# Refining an antibody Fv against a bAvd family protein

The target is a diversity-generating retroelement protein of the bAvd family, from Bacteroidota.

Target sequence: MRNFRAWDIYTDGMEFVKDIYLLTKELPKEEIYGLSSQIRRAVISIVNNMAEGAAKSSSKDFNRFLEMSLGSAFEVETLLKIIQDLDYGDTETIRQLIEKVKSLERRINAFIQKIKKEDINV

Starting Fv, with each chain numbered sequentially: VH: QVQLVQSGAEVKKPGASVKVSCKAFGYTFTSHYIHWVRQAPGQGLEWVGWIFPGSGSTRYAQKFQGRVTMTRDTSISTAYMELSRLRSDDTAVYYCARGPFDSIFGPDSWGQGTMVTVSS VL: DIQMTQSPSSVSASVGDRVTIACQASQYVEVFLNWYQQRPGKAPQLLIYAADDLHSGVPSRFSGSGSGTDFTLTINSLQPEDFATYYCQQGIQAPHTFGGGTKLEIK

Every structure and every effect on binding described here comes from computation, not from experiment.

## Contacts around target W7, D12 and R107

Trial 1 combines heavy-chain D102->S with light-chain E30->D/I92->L. In the starting design, D102 rests against target R107, while E30 touches target W7 and forms a salt bridge with target R2. I92 also lies against W7 and shares a backbone hydrogen bond with target D8. The variant is predicted to bind far worse, so the starting design remains the incumbent, the best design so far. No reliable model of the complex emerges, leaving the loss unexplained.

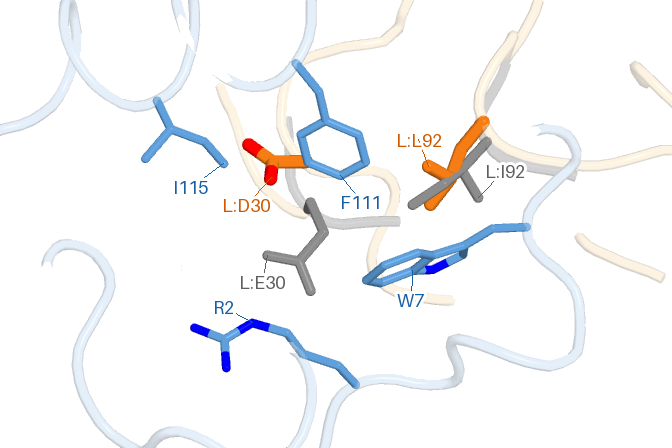
Light-chain E30->D/I92->L near target R2, W7, F111 and I115, with old side chains gray, new ones orange and target residues blue. Dashes in these pictures mark polar contacts in a single prediction; only those that persist from model to model count as bonds in the text.

Trial 2 makes heavy-chain W50->Y/R59->P and light-chain V31->L. W50 touches target D12, R59 pairs with that carboxylate and hydrogen-bonds to target T11, and V31 meets target K114 and E118. These mutations are predicted to diminish binding and are dropped. Y50 hydrogen-bonds to target D8 and L31 keeps valine's partners, but P59 makes no lasting contact. Losing arginine's charge pair and hydrogen bond is a likely cost.

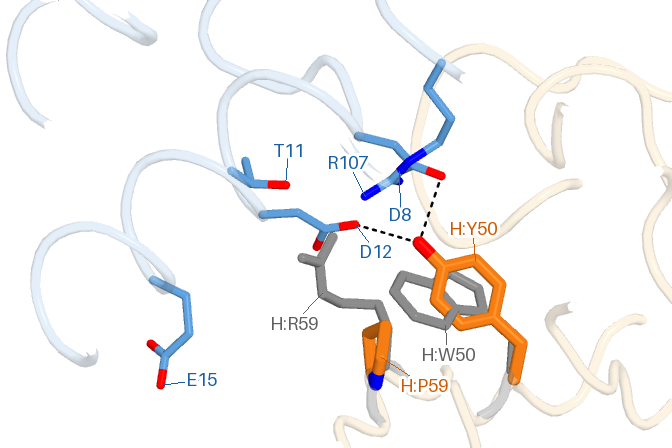
Heavy-chain W50->Y/R59->P with target D8, T11, D12, E15 and R107.

Trial 3 introduces heavy-chain S55->A/S103->L. The first serine touches target K100, and the second hydrogen-bonds to target R107. The pair is predicted to boost binding, and the variant becomes the incumbent. A55 stays against K100 and L103 leans on R107, although heavy-chain S57 loses its hydrogen bond to K100 and heavy-chain I104 leaves R107. Lysine and arginine have long hydrocarbon stems, which may suit these nonpolar neighbors.

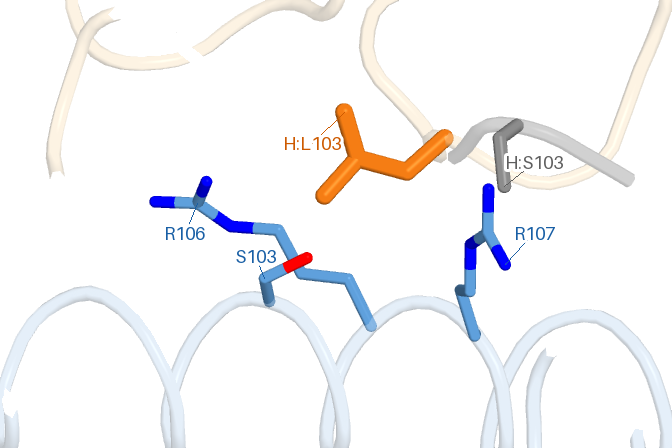
Heavy-chain S103->L with target S103, R106 and R107, the old binder superimposed on the new pose.

Trial 4 joins heavy-chain L103->P to light-chain I92->L/Q93->E. L103 contacts target R107, I92 engages target W7 and the D8 backbone, and Q93 lies against target A6 and W7. This design is predicted to bind far worse and is discarded. P103 still touches R107 and L92 reaches both W7 and target F111, but the backbone bond to D8 disappears and E93 keeps only A6. A looser hold on this target segment may be responsible, as may proline's constraint on the heavy-chain loop.

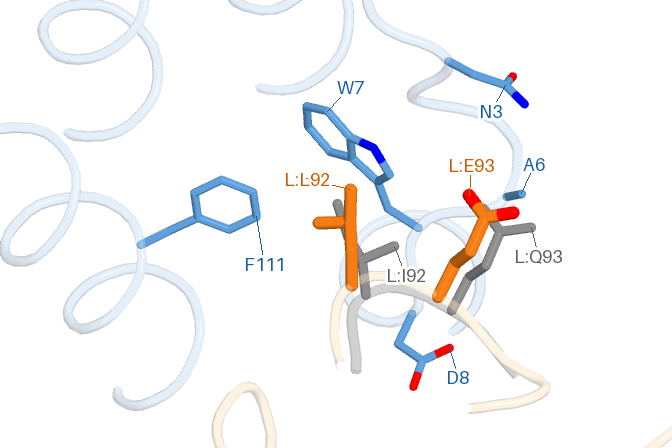
Light-chain I92->L/Q93->E with target N3, A6, W7, D8 and F111.

Trial 5 tests light-chain Q27->T/I92->Y. Q27 only grazes target N3, whereas I92 holds target W7 and the D8 backbone. The mutations are predicted to diminish binding greatly, and the incumbent stands. The variant cannot be placed on the target with confidence, so crowding by the larger tyrosine is only a conjecture.

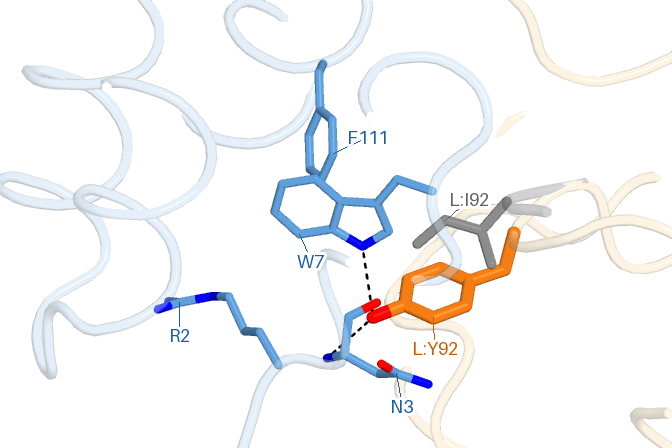
Light-chain I92->Y with target R2, N3, W7 and F111.

## The CDR1 loops and their neighbors

Trial 6 brings together heavy-chain H32->Y/Y33->F and light-chain V31->A. H32 has no stable target contact, Y33 hydrogen-bonds to target S103 and lies against target R107, and V31 touches target K114. Predicted to bind better, this variant becomes the incumbent. Y32 remains out of contact, F33 keeps R107, A31 keeps K114, and light-chain I92 gains target F111. The ring at heavy-chain 33 apparently matters more than its hydroxyl, and the smaller alanine may let the light chain settle closer, though no mutation is tested alone.

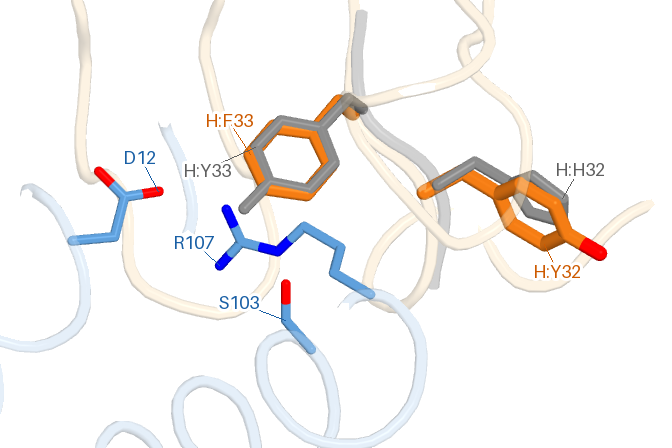
Heavy-chain H32->Y/Y33->F with target D12, S103 and R107.

Trial 7 applies heavy-chain S31->R/G54->E and light-chain Y28->N. The backbones of S31 and G54 hydrogen-bond to target R106 and R95, respectively, and Y28 brushes target M1. The set is predicted to diminish binding and is not kept. E54 forms a salt bridge with R95 and touches target E99, and N28 bonds to the M1 backbone. However, R31 puts a positive charge beside R106, and that repulsion may outweigh the gains.

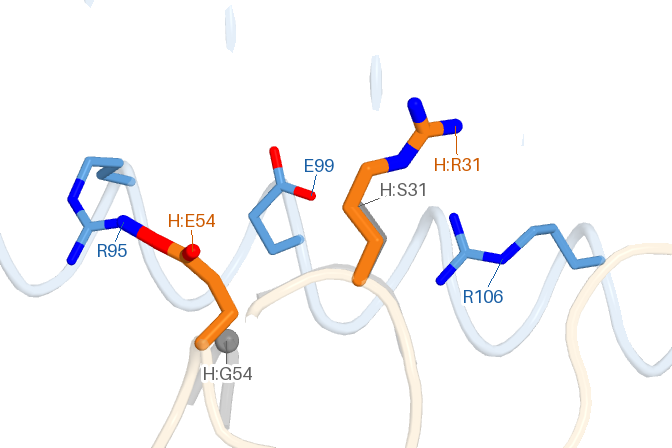
Heavy-chain S31->R/G54->E with target R95, E99 and R106.

Trial 8 makes light-chain Y28->R/E30->G/D53->N. Y28 scarcely reaches target M1, E30 now rests on target R2 and F111, and D53 forms salt bridges with target K114 and K117. The result is predicted to bind worse, leaving the incumbent in place. R28 and G30 make only glancing contacts at the target's termini, and N53 offers just a hydrogen bond to K114. The lost charge pairs and lost packing against F111 are both plausible causes.

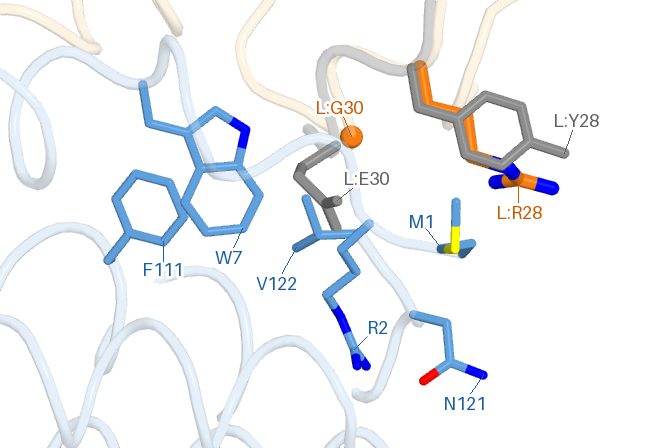
Light-chain Y28->R/E30->G with target M1, R2, W7, F111, N121 and V122.

Trial 9 combines heavy-chain S57->T/L103->D with light-chain F32->R. S57 skims target K100, L103 touches target D8 and R107, and F32 sits against target F111 and K114. The combination is predicted to bind far worse and is dropped. No dependable bound structure is available to show why. Charged side chains could be unwelcome at both packing positions, since aspartate would approach D8 and arginine would approach K114.

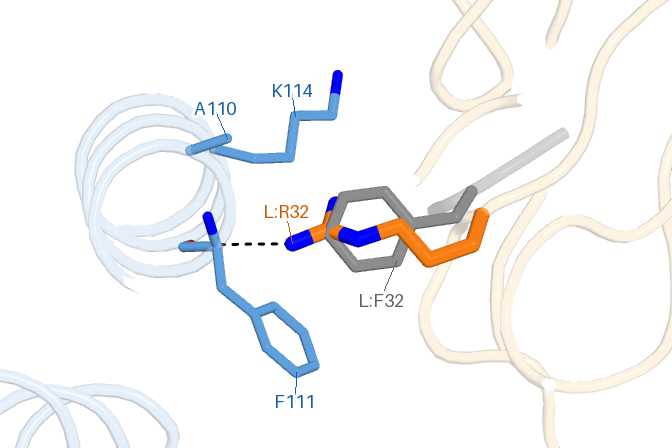
Light-chain F32->R with target A110, F111 and K114.

Trial 10 introduces heavy-chain S31->W and light-chain A31->Q/D53->E. S31 bonds through its backbone to target R106, A31 touches target K114, and D53 pairs with target K114 and K117. Together they are predicted to diminish binding sharply, so none is retained. W31 hardly meets R106, but Q31 still touches K114 and E53 preserves both salt bridges. All three side chains grow, which may disturb the fit, yet the contacts do not account well for so large a loss.

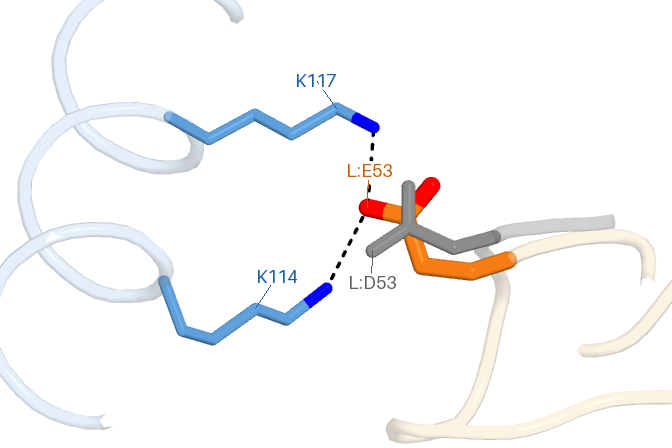
Light-chain D53->E with target K114 and K117.

## The CDR3 loops near target D8 and F111

Trial 11 tests light-chain A31->S/I92->L/Q93->E. A31 contacts target K114, I92 contacts target W7, F111 and the D8 backbone, and Q93 contacts target A6. The variant is predicted to bind worse and is set aside. S31 adds a hydrogen bond to target E118 and E93 keeps A6, while L92 loses F111. In trial 4, leucine touches F111 and loses the D8 bond instead. Isoleucine's shape may be better at holding both, although Q93->E accompanies it each time and could share the blame.

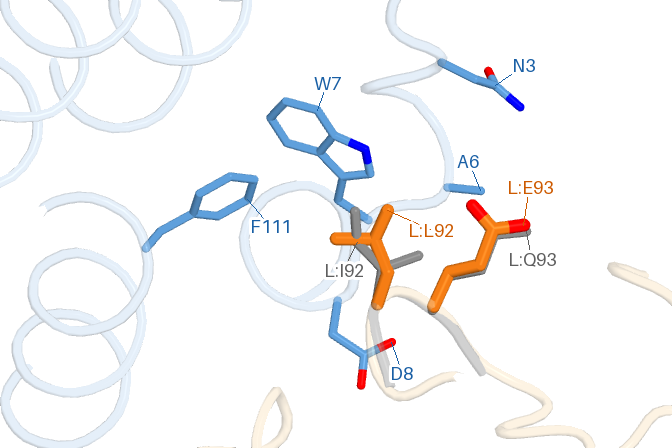
Light-chain I92->L/Q93->E beside target N3, A6, W7, D8 and F111.

Trial 12 joins heavy-chain I104->D to light-chain A94->K/H96->K. I104 lies against target F111, while H96 and the A94 backbone hydrogen-bond to target D8. This design is predicted to bind far worse, and the incumbent stays. Both lysines form salt bridges with D8, K94 also pairs with target D12, and D104 pairs with target R107. Yet D104 gives up F111 and sits near the like charges of D8 and D12. The new ion pairs probably fail to repay that repulsion and the cost of stripping water from charged groups.

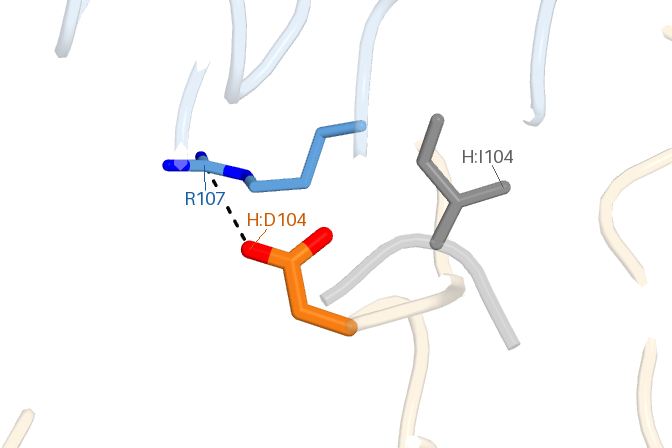
Heavy-chain I104->D with target R107, the old binder superimposed on the new pose.

## The helical face from target R95 to K117 and its flanks

Trial 13 makes heavy-chain F33->L/F52->V. F33 rests on target R107, and F52 covers target E99 and S103. The pair is predicted to diminish binding greatly and is rejected. Neither replacement keeps a stable target contact, and heavy-chain A55 loses target K100. The smaller aliphatic side chains seem unable to span the distance that the rings cover.

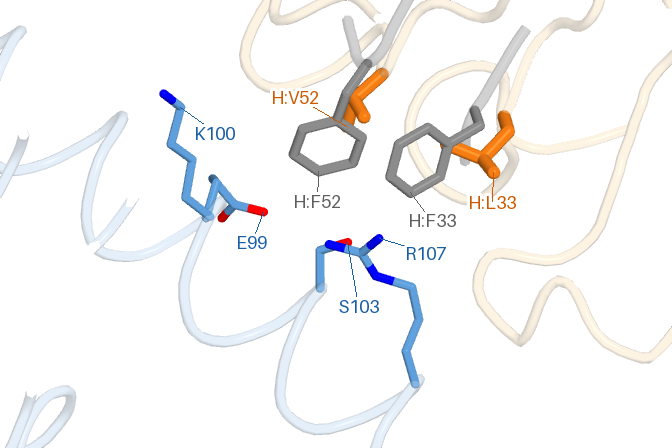
Heavy-chain F33->L/F52->V with target E99, K100, S103 and R107.

Trial 14 applies heavy-chain F33->P/G54->Y and light-chain A50->L. F33 touches target R107, the G54 backbone bonds to target R95, and A50 meets target K114 through packing and a backbone hydrogen bond. The variant is predicted to bind far worse and is not carried forward. Its position on the target is uncertain, so contacts offer no explanation. Removing the ring and enlarging two small residues could each spoil the fit.

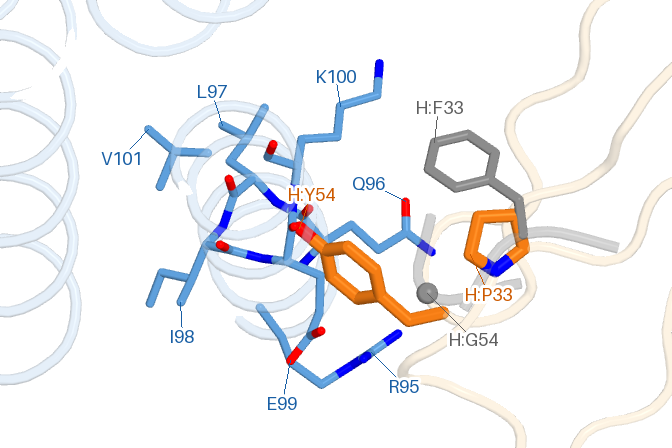
Heavy-chain F33->P/G54->Y with target R95 through V101, the variant superimposed on the earlier design's pose.

Trial 15 combines heavy-chain F101->D with light-chain E30->L/A94->S. F101 leans on target R106, E30 touches target R2 and F111, and the A94 backbone bonds to target D8. The mutations are predicted to boost binding, giving a new incumbent. D101 forms a salt bridge with R106, hydrogen-bonds to target S103 and touches target R107. L30 nestles against target F111 and I115, and S94 adds a side-chain hydrogen bond to D8. Each replacement appears to match its local chemistry, but their contributions cannot be separated.

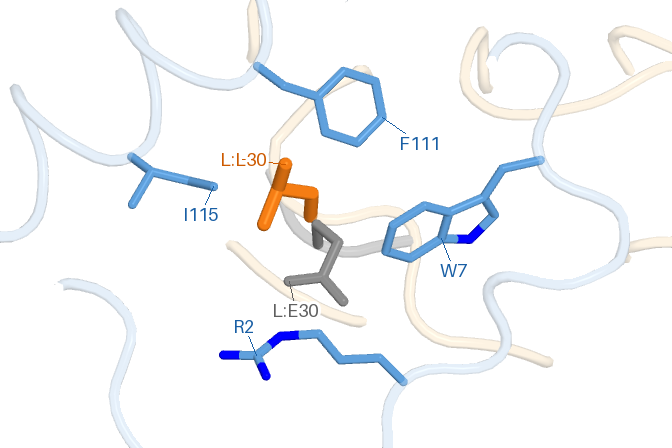
Light-chain E30->L with target R2, W7, F111 and I115.

Trial 16 tests light-chain D52->Q/S94->H. D52 forms a salt bridge with target K114, and S94 bonds to target D8 through both backbone and side chain. Predicted binding is essentially unchanged, so the incumbent is kept. Q52 only brushes target K114 and K117, while H94 reproduces serine's bonds to D8. The salt bridge may be dispensable, unless the two mutations offset each other.

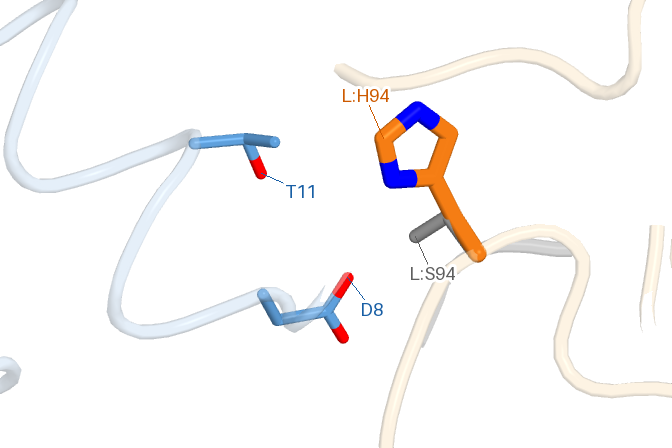
Light-chain S94->H with target D8 and T11.

Trial 17 pairs heavy-chain A55->K with light-chain Q93->S. A55 fits against target Q96 and K100, and Q93 against target A6 and W7. The variant is predicted to bind far worse and is discarded. K55 finds a salt bridge with target D19 but lies near the positive K100, and S93 loses W7. Heavy-chain W50 and F52 also lose their packing, suggesting that the long, charged lysine displaces its loop.

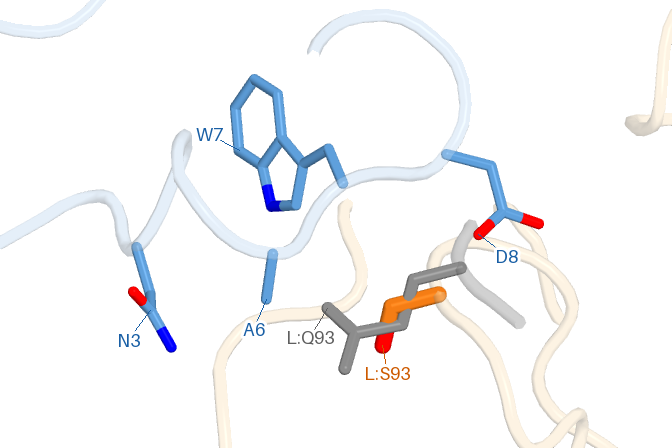
Light-chain Q93->S with target N3, A6, W7 and D8.

## The interface as a whole

The best design comes from trial 15 and is predicted to bind far better than the start. It carries heavy-chain H32->Y/Y33->F/S55->A/F101->D/S103->L and light-chain E30->L/V31->A/A94->S.

Final sequence: VH: QVQLVQSGAEVKKPGASVKVSCKAFGYTFTSYFIHWVRQAPGQGLEWVGWIFPGAGSTRYAQKFQGRVTMTRDTSISTAYMELSRLRSDDTAVYYCARGPDDLIFGPDSWGQGTMVTVSS VL: DIQMTQSPSSVSASVGDRVTIACQASQYVLAFLNWYQQRPGKAPQLLIYAADDLHSGVPSRFSGSGSGTDFTLTINSLQPEDFATYYCQQGIQSPHTFGGGTKLEIK

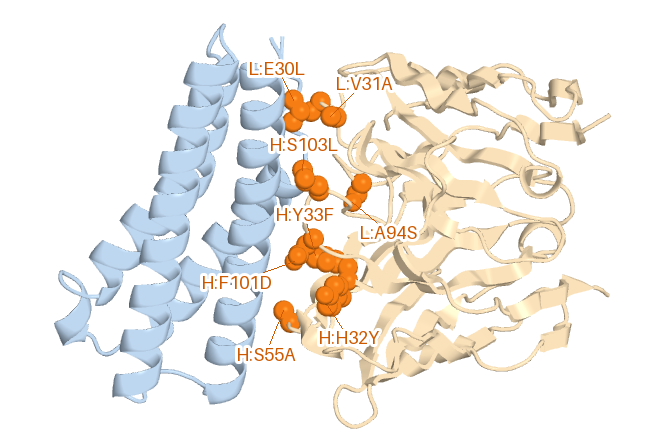
The final complex, with the target pale blue, the binder pale orange and side chains that differ from the start as orange spheres.

Because every trial changes several residues, preferences at single positions are inferences. In the heavy chain, the predictions favor aromatic rings at 33 and 52, against target R107 and target E99 and S103, respectively. They also favor a small residue at 55 beside target K100, aspartate at 101 opposite target R106, and aliphatic side chains at 103 and 104. Heavy-chain W50 and R59 are best retained around target D12.

In the light chain, the predictions favor hydrophobic L30, F32 and I92 over the patch formed by target W7, F111 and I115, with Q93 against target A6 and W7. Hydrogen-bonding side chains at light-chain 94 and 96 suit target D8, with serine or histidine acceptable at 94. Near target K114 and K117, the preferred light chain has alanines at 31 and 50 and aspartate at 53, while the acid at 52 appears less important.

The predictions disfavor shrinking the heavy-chain rings at 33 and 52, introducing proline into contact loops, adding bulk beside target K100 or K114, and placing a charge near a like charge. A new salt bridge is not expected to rescue a design that creates repulsion or sacrifices packing to make it.